Fitting a nanobody to a cyanobacterial serine esterase

A valine sits in a loop of a serine esterase from Cyanophyceae, its greasy side chain right next to a negatively charged glutamate. That esterase is our target, and the starting nanobody reaches the valine with each of its binding loops, CDR1, CDR2 and CDR3. Every structure and binding effect described here is computed, not measured.

The target sequence: MYQGLAESRQLLIDWLQSLESTTGVPLSRTILSGFSQGGAMTLDVGLNLPLAGLIVMSGYLHPDVETTTKSSFPPTLIMHGRNDEVVPLQAALKARETVESLGVATEYHEFDMGHEISPQMLEVLRNFVVNAIG

The starting nanobody: QVQLVESGGGSVQPGESLRLSCQASGRIDNLDVMAWYRQAPGKQRELVARISIYGFTKYGDSAWGRFTISRDNTRNTVYLQMTSLNVEDTAVYYCNGANFNIFSSEKKDDYWGRGTQVTVSS

Here is the predicted structure of the unmutated complex.
């Protein structure tokens, strides 16, 4: 039995790359989003694919993420609760700092909330999606 | 029902070490956060250390540098390795575990153990 970040990473990549043939929608019109661990996978995998955008909710950046030398990355939205006890705000700030240093166009929002998705996030989400593919 | 059972407490001399364990049992996947709190007689309960399901830690001021929290998600167990113990560490140590509601700022579940006594005296 094979369990690990590297295997999970590759499985998600393979699945995403198959979406164009199974749906008819190109990756350049596809937004990847995730919450918590899913947010970490969104950054981990999504930065290296030609996606329309990445949405990271209460996520973090894995320490072993391959930071490539390529010249363009999907625009990225990071949203996080200031009082998050599961993924501390510092993890979001570090993730932001890292991806900005790579040249990623990054939109960052903090909310007065914990490890959660709240209604005030929905307007930011909607605007990001419309701008990315609208 | 989730039950938190602490073990590893006892009496030691100043400068010695102890390792506390807390196992979560019952109908439960891993808890979002597990923590150790302590309460000395006549004092308020205070955070000693907290660790999330993803391994992020936070230490209370009294524990920083001397105590290490860790967890084993395959056993639903949290540990507190305490070193360089002194008389001020004498307290009942409580295991805490919590889940959070993804659509609310409130804890969905909040579980507490019965506590284990740690006594440091010469």
């Amino acid at each position: 039995m094979y369990q690990g970040l590297a295997e999970s990473r590759q499985l998600l990549i393979d699945w995403l790359q198959s979406l164009e043939s199974t749906t008819g929608v190109p990756l350049s019109r596809t937004i990847l989003s995730g919450f918590s661990q899913g947010g970490a996978m969104t950054l981990d995998v999504g930065l290296n694919l030609p996606l329309a955008g990445l949405i990271v909710m209460s996520g973090y950046l894995h320490p072993d993420v391959e930071t490539t030398t390529k010249s363009s990355f999907p625009p990225t939205l990071i949203m996080h609760g200031r009082n998050d006890e599961v993924v501390p705000l510092q993890a979001a700030l570090k993730a932001r700092e890292t991806v900005e240093s790579l040249g990623v166009a990054t939109e960052y929002h903090e909310f007065d909330m914990g490890h959660e998705i709240s209604p005030q996030m929905l307007e930011v989400l909607r605007n990001f999606v419309v701008n990315a593919i609208g | 029902q989730v039950q938190l059972v602490e073990s590893g407490g006892g009496s030691v001399q100043p400068g010695e070490s102890l390792r506390l364990s807390c196992q979560a049992s019952g109908r439960i996947d891993n808890l979002d956060v597990m923590a150790w709190y302590r309460q000395a007689p006549g004092k308020q309960r205070e955070l000693v250390a907290r660790i999330s399901i993803y391994g992020f830690t936070k230490y209370g001021d009294s524990a920083w540098g001397r105590f290490t929290i860790s967890r084993d998600n395959t056993r639903n167990t949290v540990y507190l390795q305490m070193t360089s113990l002194n008389v001020e560490d004498t307290a009942v140590y409580y295991c805490n575990g919590a889940n959070f509601n993804i659509f609310s700022s409130e804890k969905k579940d909040d579980y507490w153990g019965r506590g284990t006594q740690v006594t440091v005296s010469s």

Residues are numbered sequentially along each chain, without an antibody numbering scheme. The valine is the target's Val86, and the nanobody surrounds it with Asp32, Val33, Ser52, Tyr54 and Phe100, while its Arg50 forms a salt bridge with the neighbouring Glu85. Nearby, the nanobody's Phe56 lies on a largely hydrophobic patch, and its Ile102 and Ser105 hydrogen bond to the target's Ile117 and Glu116, respectively. Each step applies a few mutations together to the running best, initially this starting design.

Step 1 makes Val33Trp in CDR1 and Ser105Arg in CDR3, and the variant shows greatly reduced predicted binding. Val33 had rested against the target's Glu85 and Val86, and Ser105 had a backbone hydrogen bond to Glu116. The variant cannot be placed reliably on the target, so there are no new contacts to read. Both replacements are much larger than the originals, which makes crowding a plausible cause.

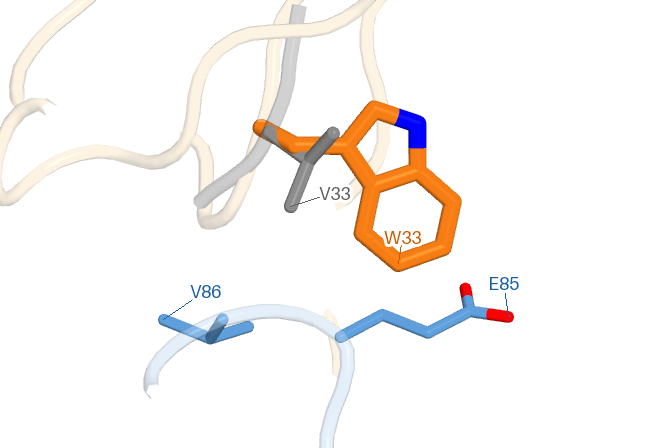
Val33Trp beside the target's Glu85 and Val86, with the old side chain in gray, the new one in orange and target residues in blue. Each close-up shows one of several predicted models, with close polar atoms joined by dashes; the text follows the consensus of the predictions, so the two can differ.

Step 2 combines Ile53Asn, Phe56Tyr and Ile102Thr, a set predicted to be affinity-reducing. Position 53 only grazes the target's Val86 either way. Thr102 keeps the isoleucine's contacts with the target's Phe35 and Ile117, and the nanobody's Phe103 gains a contact with Ile117. The visible loss is at 56, where tyrosine still meets the target's Val87, Pro88 and Ala91 but gives up Tyr60. Its added hydroxyl may fit this patch poorly.

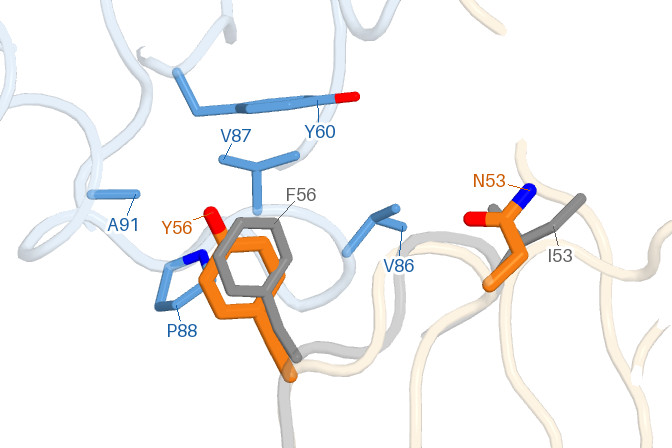
Phe56Tyr and Ile53Asn with the target's Tyr60, Val86, Val87, Pro88 and Ala91.

In step 3, Ser52Arg and Ser104Thr should lower affinity sharply in silico. Ser52, in CDR2, had nestled against the target's Val86 and hydrogen bonded to its backbone, whereas Ser104 hardly reached Glu116. No trustworthy complex emerges. Position 52 is the likelier culprit, since a long arginine would struggle to fit where a serine sits so close to the target's main chain.

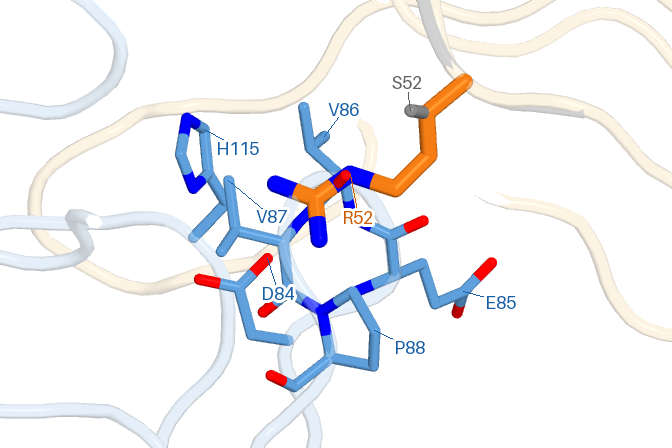
Ser52Arg overlaid on the running best's pose, with the target's Asp84 through Pro88 and His115.

Step 4 brings Tyr54Asp and Ile102Tyr, and the variant shows far weaker modelled binding. Tyr54 had hydrogen bonded to the target's Ser36 and spread its ring across Gln37, Tyr60, Val86 and Val87. Aspartate offers a charge and little surface in exchange, while tyrosine may be too bulky for the place Ile102 held against Phe35 and Ile117. With the binding mode uncertain, either could be responsible.

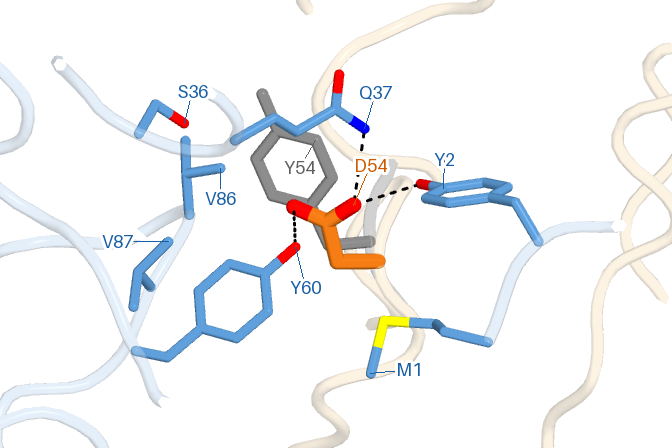
Tyr54Asp among target residues including Ser36, Gln37, Tyr60, Val86 and Val87.

Step 5 tries Val33Leu, Tyr54Leu and Phe56Val, which together are computed to be strongly affinity-reducing. The nanobody finds no convincing position on the target. All the new side chains are hydrophobic, but CDR2 has lost the rings that lay against the target's Tyr60 and Val87. This suggests that the surface needs breadth and flatness as well as greasiness.

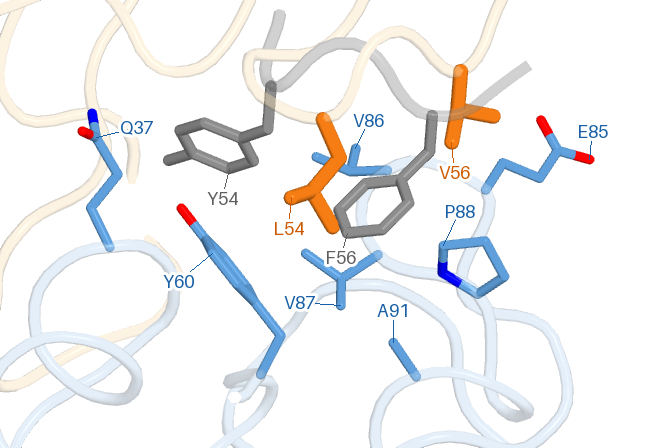
Tyr54Leu and Phe56Val with the target's Gln37, Tyr60, Glu85 through Pro88, and Ala91.

Step 6 pairs Ser52Tyr with Phe103Trp, and by the calculation affinity should fall a long way. Phe103 had only brushed the target's Glu116 and Ile117, while Ser52 held the backbone of Val86. There is no dependable structure to inspect, but another large residue at 52 with the same result points to a shortage of room there.

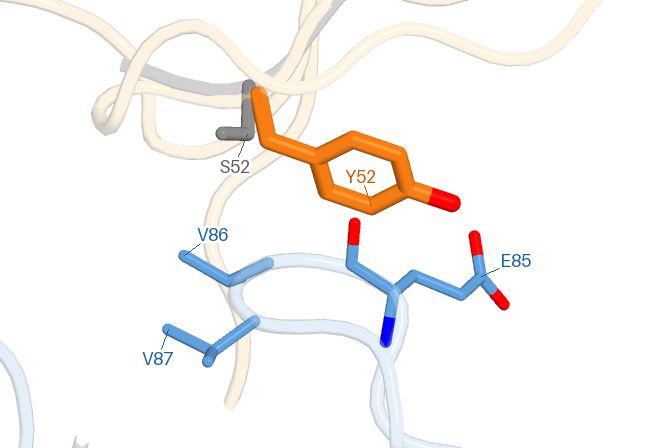
Ser52Tyr overlaid on the running best's pose, beside the target's Glu85, Val86 and Val87.

In step 7, the Ile102Phe and Ser105Tyr variant shows reduced predicted binding. Phe102 still touches the target's Phe35 but loses both the packing and the backbone-to-backbone hydrogen bond with Ile117. Tyr105 lies against the target's Glu116, Ser118 and Pro119 without the serine's backbone hydrogen bond, and the nanobody's Asp32 slips off Val86. The added aromatic surface apparently does not repay these losses.

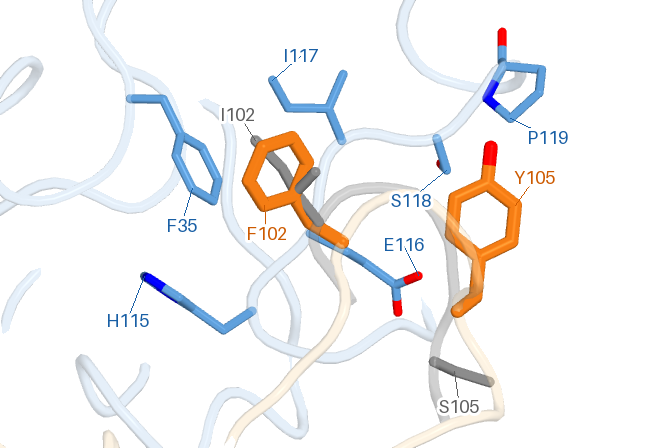
Ile102Phe and Ser105Tyr with the target's Phe35 and His115 through Pro119.

Step 8 introduces Val33Asn, Ile53Glu and Phe100Thr, and the prediction marks them as affinity-reducing. Val33 and Phe100 had both covered the target's Glu85 and Val86. Asn33 trades that for a hydrogen bond to the backbone of Glu85, Thr100 only skims Val86 and His115, and Glu53 loses even the isoleucine's faint contact. Stripping hydrophobic cover from Val86 probably costs more than the new bond returns.

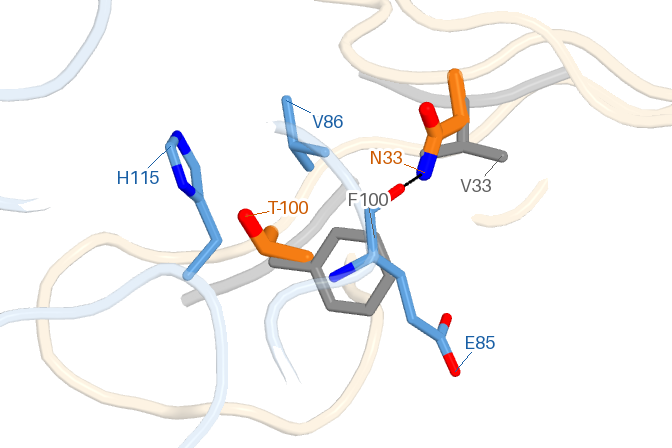
Val33Asn and Phe100Thr around the target's Glu85, Val86 and His115.

Step 9 makes Phe56Leu and Ser104His, which in silico should cut affinity severely. The variant has no well-defined placement. Ser104 had little contact to lose, so suspicion falls on position 56, where leucine may be unable to span the target's Tyr60, Val87, Pro88 and Ala91 as the ring did.

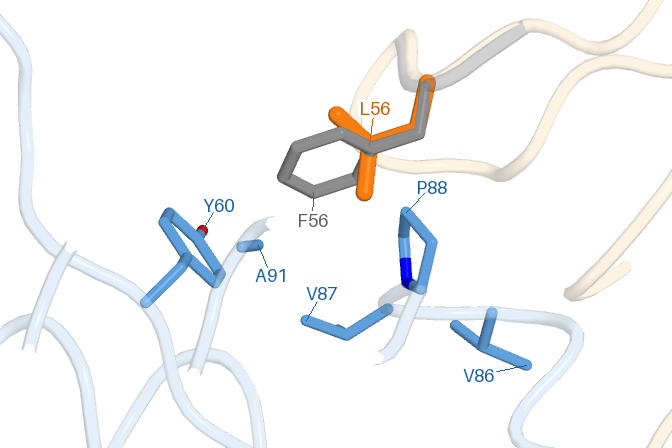
Phe56Leu overlaid on the running best's pose, with the target's Tyr60, Val86, Val87, Pro88 and Ala91.

Step 10 gives a Phe56Thr and Phe100Lys variant, with much poorer predicted binding. Again the complex is too uncertain to read. A small polar residue replaces the ring on the target's Tyr60 patch, and a charged one replaces the ring over Glu85 and Val86. Lysine could in principle pair with that glutamate, but the loss of hydrophobic packing seems to dominate.

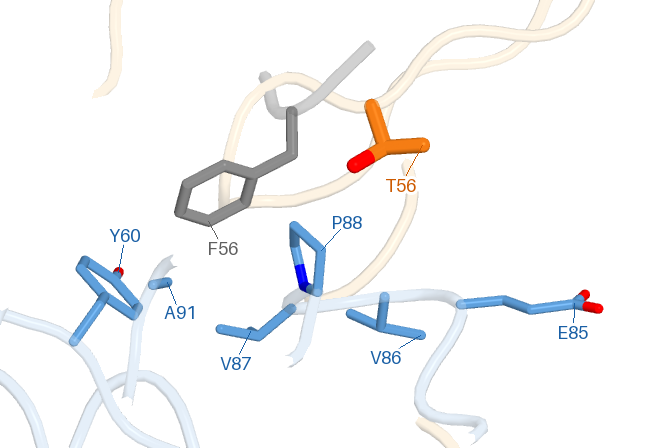
Phe56Thr with the target's Tyr60, Glu85 through Pro88, and Ala91.

Step 11 combines Tyr54Lys, Phe100Leu and Ile102His, and the computed verdict is strongly affinity-reducing. The original residues touched the target's Tyr60, Val86 and Ile117, among others, so much of the interface changes at once and no credible arrangement results. Putting a charge in place of the ring at 54 looks costly, though its effect cannot be separated from the rest. The starting design is still the running best.

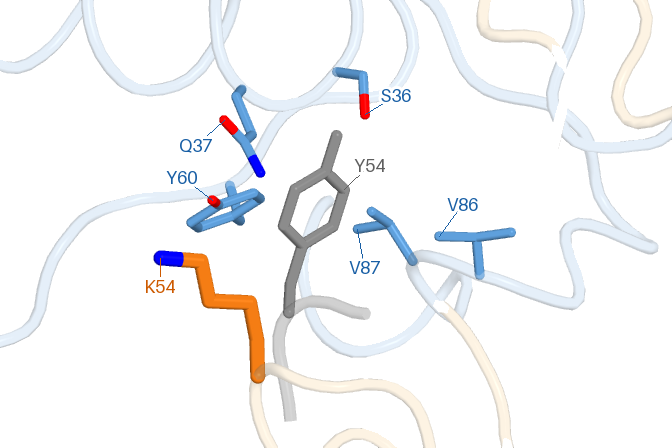
Tyr54Lys with the target's Ser36, Gln37, Tyr60, Val86 and Val87.

In step 12, Phe100Ile and Phe103Trp should raise affinity in silico. Ile100 lets go of the target's Glu85 but stays on Val86, and Trp103 settles against Ile117, which phenylalanine scarcely reached. Elsewhere in the nanobody, Ser105 adds packing and a hydrogen bond to Glu116, and Lys108 forms a salt bridge with Glu85, although Asp32 and Val33 lose touch with Val86. CDR3 seems to seat better as a whole. Phe103Trp was also in step 6, which strengthens the case against Ser52Tyr there. Both new mutations enter the running best.

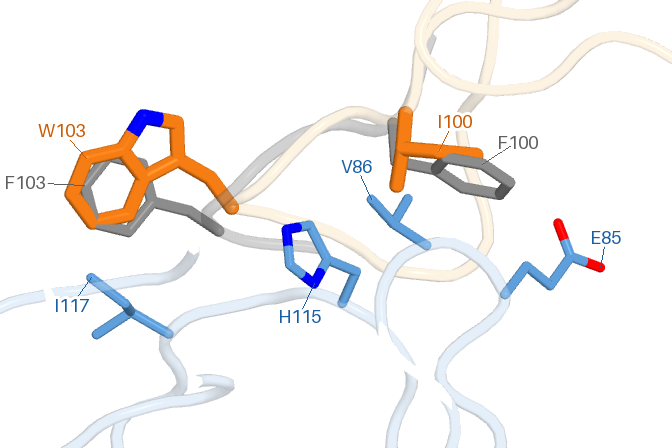
Phe100Ile and Phe103Trp with the target's Glu85, Val86, His115 and Ile117.

Step 13 adds Val33Leu and Tyr54Phe, and the variant shows improved predicted binding. The longer Leu33 keeps the target's Glu85 and recovers Val86. Phe54 gives up the hydrogen bond to Ser36 but retains the ring's contacts with Gln37, Tyr60, Val86 and Val87, so the hydroxyl appears dispensable. The salt bridge from the nanobody's Arg50 to Glu85, seen in the starting design, also returns. Val33Leu featured in step 5 too, making the missing rings the likelier problem there. This variant becomes the running best.

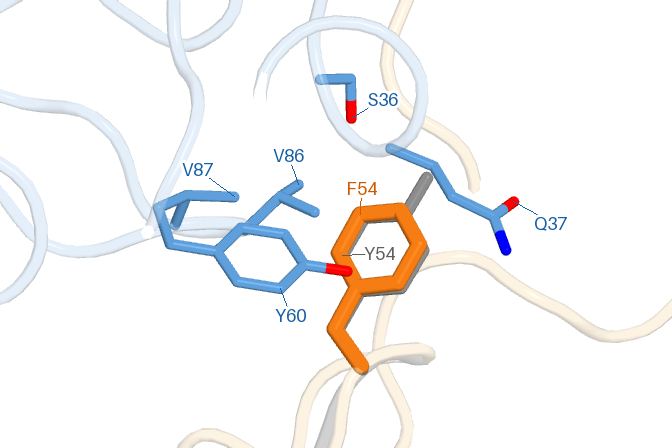
Tyr54Phe with the target's Ser36, Gln37, Tyr60, Val86 and Val87.

Step 14 makes Ile102Thr, Ser104Asn and Lys108Arg, a set predicted to be affinity-enhancing. In the running best, Ile102 no longer packs against the target's Ile117 and Lys108 no longer holds Glu85 steadily. Thr102 restores that packing while keeping Phe35 and the backbone bond to Ile117. Arg108 makes the salt bridge to Glu85, perhaps because its broad guanidinium group pairs well with a carboxylate. Asn104 stays at the fringe near the target's Glu116, to which the nanobody's Ser105 regains a backbone hydrogen bond. No single mutation can claim the gain, especially as Ile102Thr was part of the setback in step 2. All three are carried forward.

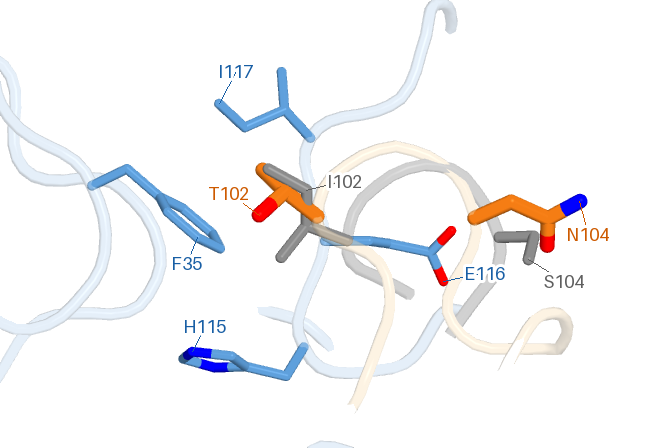
Ile102Thr and Ser104Asn with the target's Phe35, His115, Glu116 and Ile117.

In step 15, Phe56Tyr, Asn101Gly and Ser105Asp should lower computed affinity drastically. Tyr56 loses the target's Tyr60, just as in step 2, and position 101 is marginal before and after. Ser105 had fitted against the target's Gly114 and Glu116, hydrogen bonding to the latter, but Asp105 makes no lasting contact, possibly because the glutamate repels it. The nanobody's Asn104 picks up a backbone bond to Ile117 and a contact with Ser118, evidently too little to compensate. The running best stands.

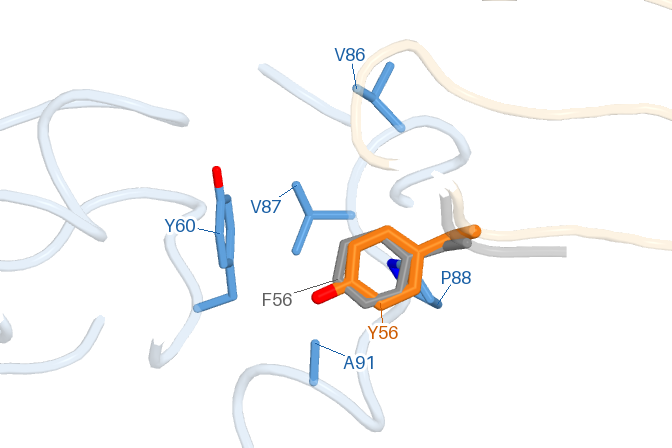
Phe56Tyr with the target's Tyr60, Val86, Val87, Pro88 and Ala91.

Step 16 pairs Phe56Val with Ser105Val, and the variant shows greatly reduced modelled binding. It cannot be positioned with any certainty, so only the old contacts offer clues. Valine is probably too short to cover the target's patch from Tyr60 to Ala91, and at 105 it has no hydroxyl to offer Glu116. Neither mutation is kept.

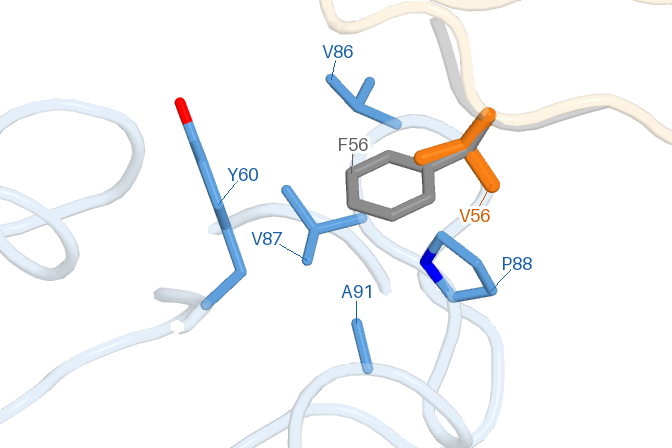
Phe56Val overlaid on the running best's pose, with the target's Tyr60, Val86, Val87, Pro88 and Ala91.

The best design overall comes from step 14 and is predicted to bind far better than the start. It carries Val33Leu, Tyr54Phe, Phe100Ile, Ile102Thr, Phe103Trp, Ser104Asn and Lys108Arg.

Its sequence: QVQLVESGGGSVQPGESLRLSCQASGRIDNLDLMAWYRQAPGKQRELVARISIFGFTKYGDSAWGRFTISRDNTRNTVYLQMTSLNVEDTAVYYCNGANINTWNSEKRDDYWGRGTQVTVSS

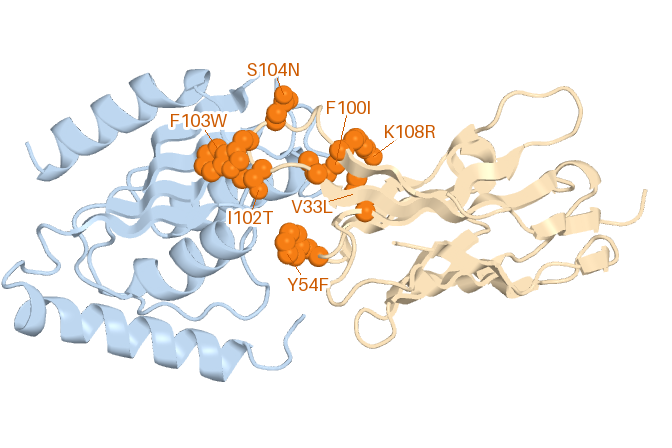
The whole final complex, with the target in pale blue, the nanobody in pale orange and the side chains that differ from the start as orange spheres.

Because the mutations always came in groups, the preferences of individual positions are inferences. In CDR2, the predictions favor phenylalanines at 54 and 56, covering the target's Tyr60 and Val87 and their neighbours, and a small serine at 52 bonded to the backbone of Val86. They favor medium-sized hydrophobic residues at 33 and 100, with Leu33 the one that clearly covers Val86 in the final complex, and arginines at 50 and 108 to pair with Glu85. Along the target's stretch from Gly114 to Ile117, they favor a compact residue at 102 that keeps the backbone bond and touches Phe35, a tryptophan at 103 against Ile117, and a serine at 105 bonded to Glu116.

The same predictions argue against bulk at 52, rings at 33 or 102, polar residues at 33 or 100, and removing the ring at 54. Every variant that replaces the nanobody's Phe56 or Ser105 fares worse in the models, even when the change at 56 is just an added hydroxyl.